Side-chain changes in a minibinder against a bacterial dehydratase

A tryptophan was the most distinctive residue of the site, lying on a strand beside a helical surface rich in phenylalanine and methionine. The target was a putative bacterial pterin-4-alpha-carbinolamine dehydratase, and the binder was a 63-residue miniprotein. All structures and outcomes here came from a predictive model rather than measurement, and real binding may differ.

Target sequence: MPGRGKRAKAPAKAKAGKSTSGLTGWNKVSGRDAIAKTFVFPDFNQAFSFMGRVAMEAERLGHHPEWRNDYNRVEVTLTTHKVGRVTSRDIAFAKIIDQLAGLA

Starting binder: MILYAKSELEVLRLARREVVRQLREYPELLRGYRPVVEIREVWSPELGRMIFKAIVYWLPINQ

In the starting model, the binder's second strand paired with the target backbone at Trp67, Asn69 and Tyr71, while its first helix faced the target's helical surface. Each variant was compared with the working design, the best found up to that point.

(1) P35L+F52G was strongly disfavored by the calculation. On the binder's second strand, Leu35 kept the proline's backbone hydrogen bond to target Tyr71 and its contact with Phe44, but no longer packed against Tyr71. On the third strand, glycine gave up Phe52's contact with target His64. Either loss could have mattered, and glycine may also have loosened the strand.

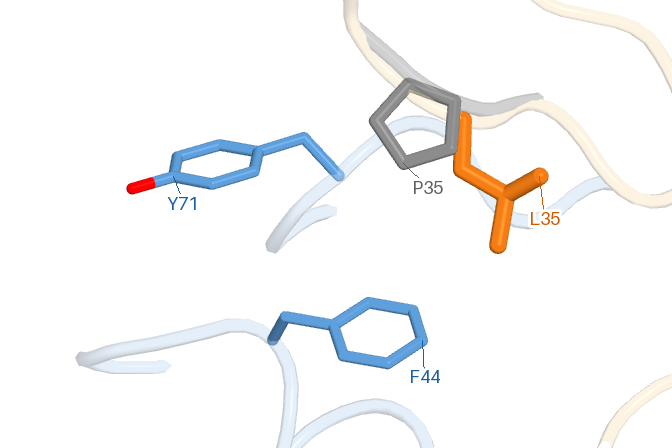
P35L beside target Phe44 and Tyr71, with the old side chain gray, the new one orange and target residues blue. These views use one predicted model apiece and draw its polar contacts as dashes; some don't hold up in repeat predictions, and the text doesn't count them.

(2) The calculation strongly disfavored R34L+Y57Q, finding no reliable binding arrangement. Arg34, on the binder's second strand, had formed a salt bridge with target Asp70, which leucine cannot make. Third-strand Tyr57 had only grazed target Arg68, although it may have supported the binder's fold.

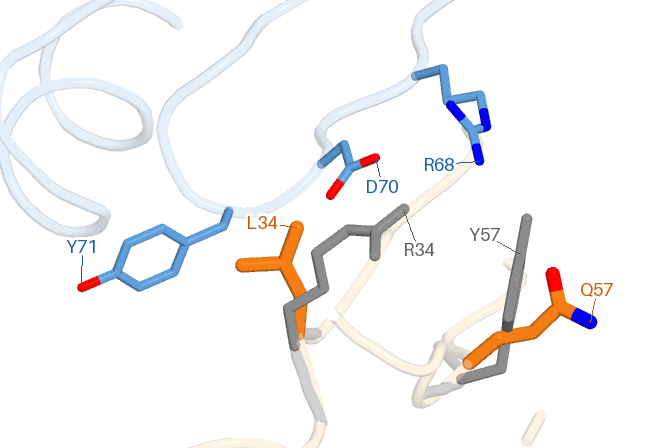
R34L+Y57Q laid onto the earlier design's pose, near target Arg68, Asp70 and Tyr71.

(3) V36I+I39A was also heavily disfavored, and its placement was uncertain. Both edits lay in the pairing strand, where Val36 had rested against target Arg68 and Asp70, and Ile39 against Trp67. Alanine could still offer backbone hydrogen bonding, but would cover little of the tryptophan ring.

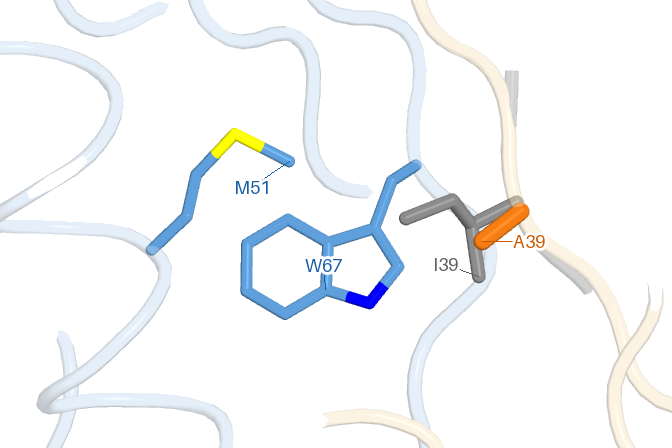
I39A laid onto the earlier design's pose, beside target Met51 and Trp67.

(4) V19Y+R34H was disfavored by a wide margin. Tyr19, in the binder's helix, still met target Phe44, while His34 replaced the salt bridge to target Asp70 with a hydrogen bond. Binder Pro35 lost Phe44 and Val36 lost Asp70, suggesting that the bulkier ring or the shorter, largely neutral histidine had shifted this end of the strand.

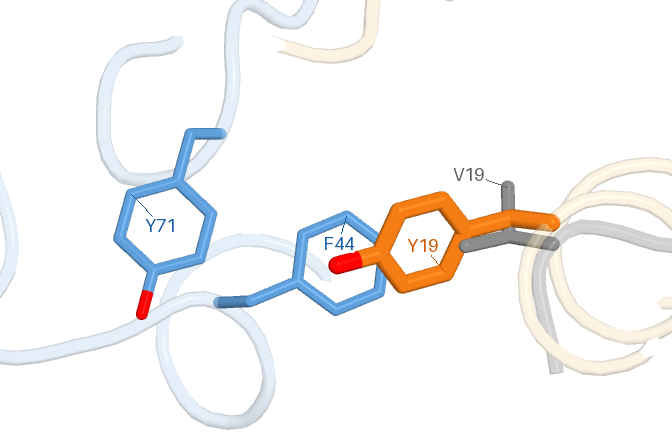
V19Y beside target Phe44 and Tyr71.

(5) With R16Y+Y57K, the calculation turned sharply against the design. Helical Arg16 had hydrogen-bonded to target Asn45 and lain against Phe48. Tyrosine touched Phe44 and Phe48 but lacked that bond, and binder Val19, Pro35 and Val37 lost their contacts with these rings, perhaps through crowding. Lys57 lacked even the tyrosine's faint contact with target Arg68.

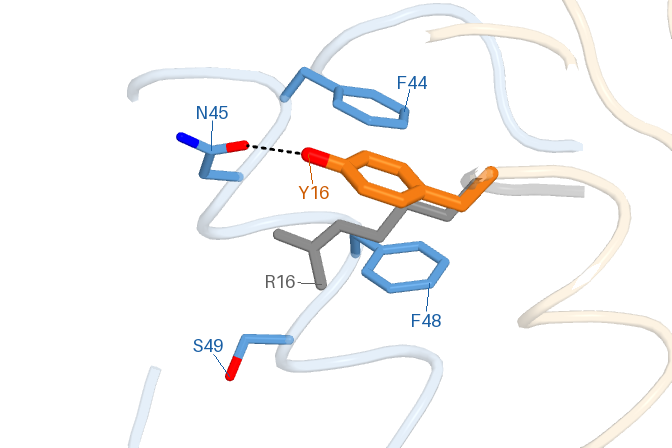
R16Y among target Phe44, Asn45, Phe48 and Ser49.

(6) V19A+I39T was strongly disfavored, and the model could not place it confidently. The edits shrank the binder side chain facing target Phe44 and put a smaller, polar one against Trp67. Poorer coverage of either aromatic ring was a plausible cause.

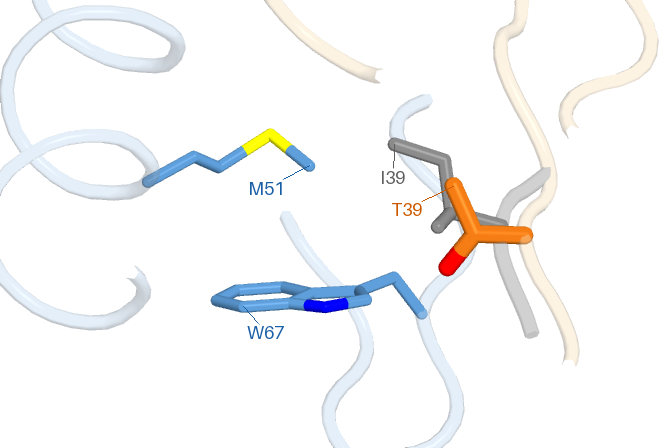
I39T laid onto the earlier design's pose, beside target Met51 and Trp67.

(7) The calculation was essentially indifferent to L9I+I39L, and the starting sequence remained the working design. Helical Ile9 preserved leucine's contacts with target Ala55, Met56 and Glu59, and Leu39 kept both packing and backbone pairing with target Trp67. Binder Arg40 gained a salt bridge to target Glu66 without evident benefit. Hydrophobic bulk seemed to matter more than branching at these positions.

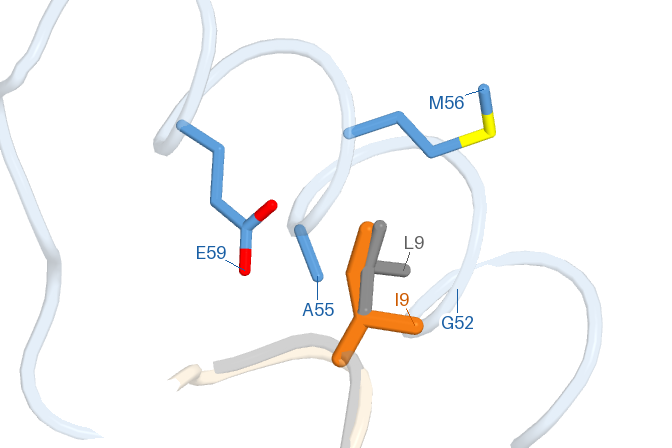
L9I facing target Gly52, Ala55, Met56 and Glu59.

(8) E38Q+F52V was heavily disfavored, with no dependable model of the complex. Glutamine removed the charge through which Glu38, on the pairing strand, had bridged to target Arg68. Valine removed the binder ring that had lain against target His64. Their effects could not be separated.

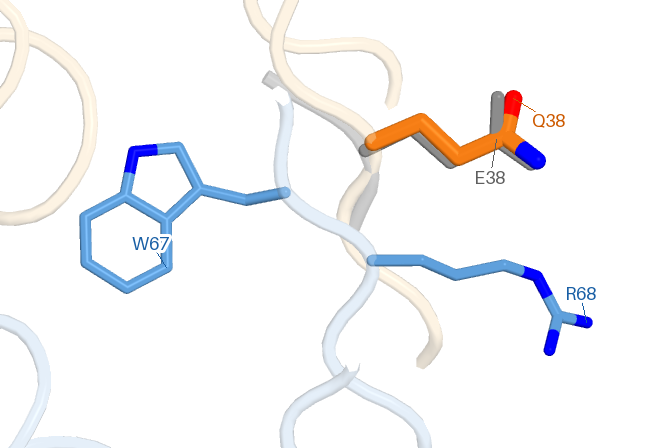
E38Q laid onto the earlier design's pose, beside target Trp67 and Arg68.

(9) The calculation came out strongly against E8P+V19K. Glu8, at the start of the binder's helix, had hydrogen-bonded to target His64 and Trp67 and, through its backbone, to Glu59. Proline made none of these bonds, and neighboring Leu9 lost Glu59 too. Lys19 still touched target Phe44, but brought a charge to a hydrophobic patch.

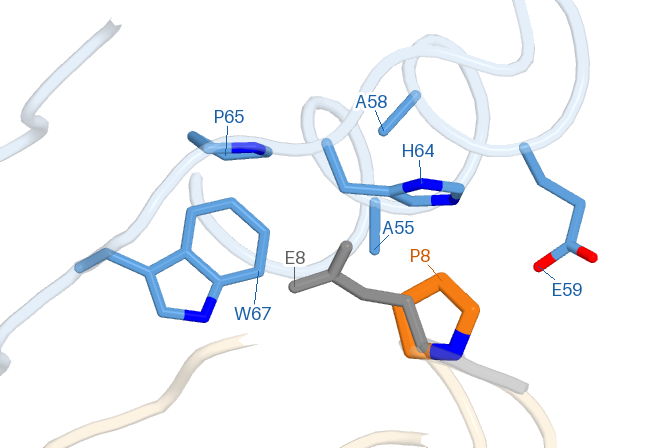
E8P near target Ala55, Ala58, Glu59, His64, Pro65 and Trp67.

(10) V20H+V36I was favored and became the working design. Helical Val20 had made no lasting target contact, whereas histidine brushed Phe44 and Asn45. Ile36 met target Arg68 and Asp70 as valine had, with a slightly larger side chain that also suits strands. Neither edit could be credited alone, but the result pointed to I39A as the likelier liability in variant 3.

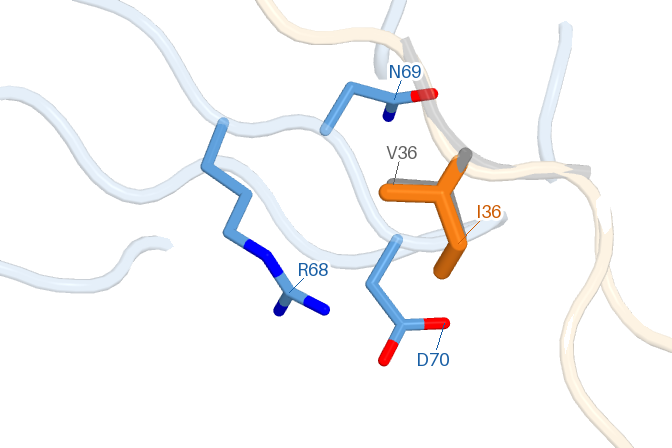
V36I beside target Arg68, Asn69 and Asp70.

(11) L12V+L59F was disfavored by a large margin. Val12 retained leucine's contacts with target Phe48 and Met51, although its shorter reach and lower helix propensity may have counted against it. Binder Ala15 gained Phe48, while Leu9 lost target Glu59. On the binder's third strand, Phe59 lost the leucine's marginal contact with target Arg68.

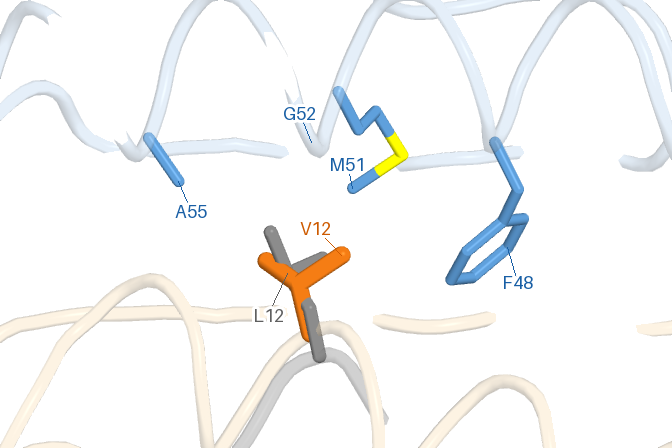
L12V facing target Phe48, Met51, Gly52 and Ala55.

(12) The calculation strongly disfavored Y57Q+L59F. Both third-strand residues had merely skimmed target Arg68, and neither replacement held a target contact. Such small changes did not explain the outcome, which may have reflected the binder's own packing. They also left it doubtful that R34L and L12V alone accounted for variants 2 and 11.

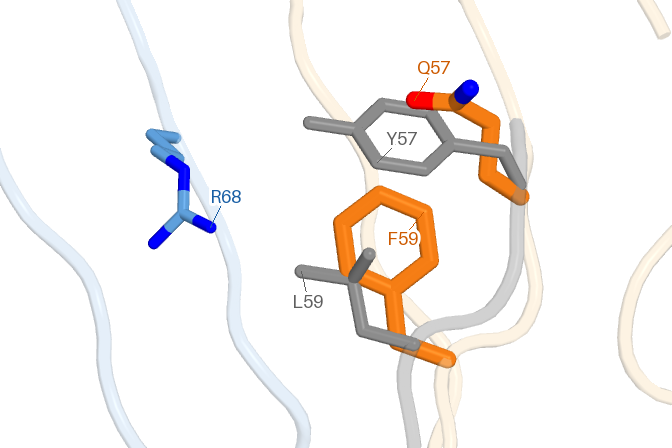
Y57Q+L59F near target Arg68.

(13) I36H+F52T was heavily disfavored, and its position on the target was unresolved. Histidine put a polar ring where binder Ile36 had packed against target Arg68 and Asp70, and threonine replaced the phenyl ring beside target His64. Every replacement of binder Phe52 had fared badly, though always alongside another edit.

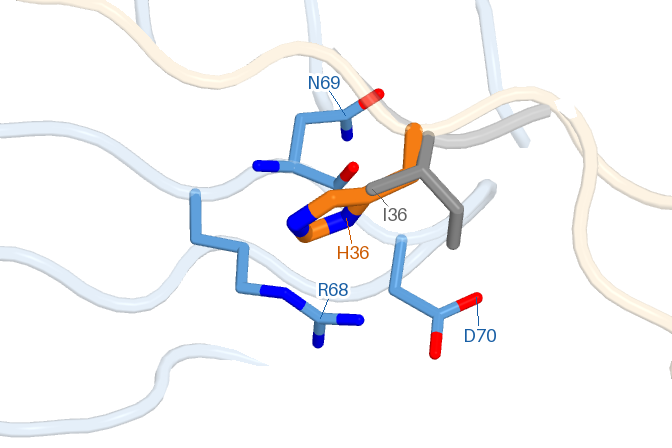
I36H laid onto the earlier design's pose, near target Arg68, Asn69 and Asp70.

(14) The calculation favored S7K+E41Q, and both edits were carried forward. Ser7, in the loop before the binder's helix, by then only grazed target Glu59, and lysine made no persistent contact. Second-strand Gln41 packed against target His64 as glutamate had, while binder Leu9 lost Glu59. The contacts did not explain the gain, though a more positive binder may have suited the nearby acidic residues.

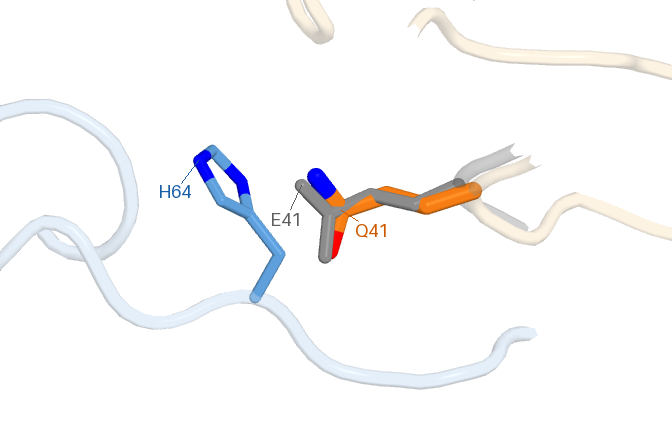
E41Q beside target His64.

(15) I36T+Y57D was disfavored by the calculation. Thr36 kept isoleucine's contacts with target Arg68 and Asp70, but Asp57 lost the tyrosine's light touch on Arg68. Binder Glu38 lost its salt bridge to that arginine, and Glu8 its packing on target His64. The added acid may have disturbed the charge pairing, or threonine may have supported the arginine less well.

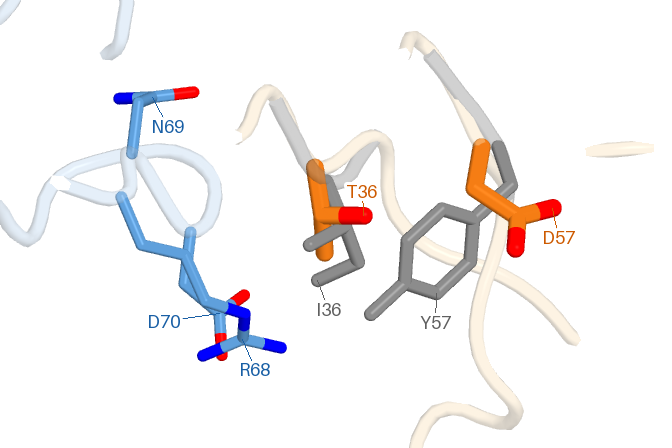
I36T+Y57D near target Arg68, Asn69 and Asp70.

(16) I55T+I61N was favored and entered the working design. Neither binder position, in the third strand and the following loop respectively, held a target contact before or after these polar edits. Binder Lys7 now formed a salt bridge with target Glu59, but any link to the edits was indirect and unexplained.

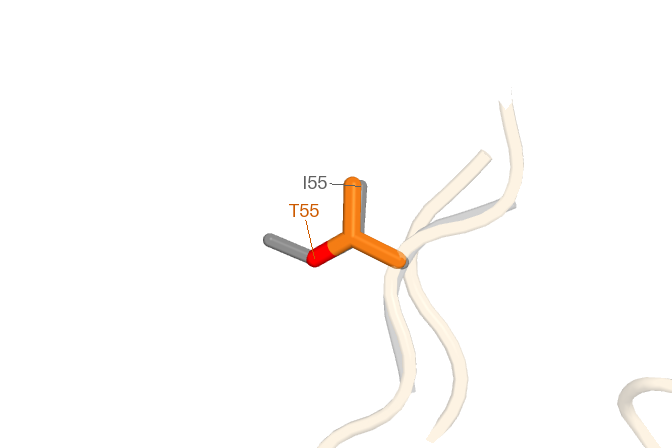
I55T, with no target residue close enough to be drawn.

(17) R34M+P35E was strongly disfavored. Met34 still lay against target Asp70 and Tyr71, but could not form the salt bridge. Glu35 kept packing on target Phe44 and Tyr71 and bonded to the latter's backbone, yet proline's backbone-to-backbone pairing was gone. Similar packing apparently could not make up for the altered polar interactions.

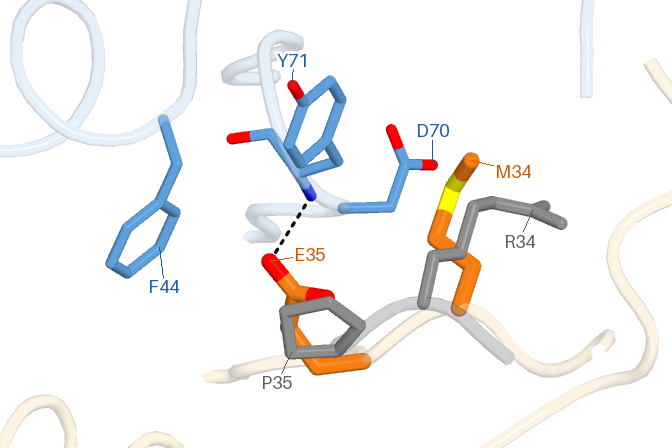
R34M+P35E beside target Phe44, Asp70 and Tyr71.

The best design overall was variant 16, carrying S7K+V20H+V36I+E41Q+I55T+I61N. The calculation strongly favored it over the start and predicted its interface with confidence.

Final binder: MILYAKKELEVLRLARREVHRQLREYPELLRGYRPIVEIRQVWSPELGRMIFKATVYWLPNNQ

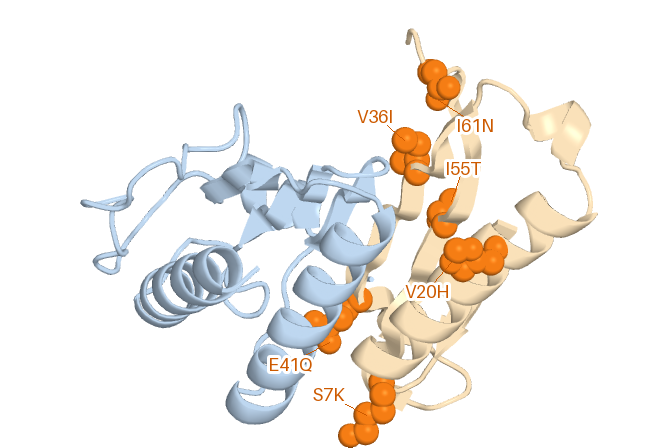
The final complex, with the target pale blue, the binder pale orange and side chains that differ from the start as orange spheres.

The predictions favored a binder that paired its backbone with the target strand through positions 35, 37 and 39. Along this strand they favored Arg34 opposite target Asp70, Pro35 against Phe44 and Tyr71, a branched hydrophobic residue at 36, Glu38 opposite Arg68, and isoleucine or leucine at 39 against Trp67. In the binder's helix, the preferred pattern was Glu8 bonding to target His64 and Trp67, Arg16 bonding to Asn45, and aliphatic residues at 9, 12 and 19 covering the surface from Met56 to Phe44. Binder Lys7 complemented target Glu59, and Phe52 covered His64.

Because edits came in pairs, these preferences remained inferences. The predictions argued against removing the charges at 34 and 38, shrinking residues 39 or 52, placing proline at 8 or tyrosine at 16 or 19, and disturbing the binder's Tyr57 and Leu59, however little those two touched the target.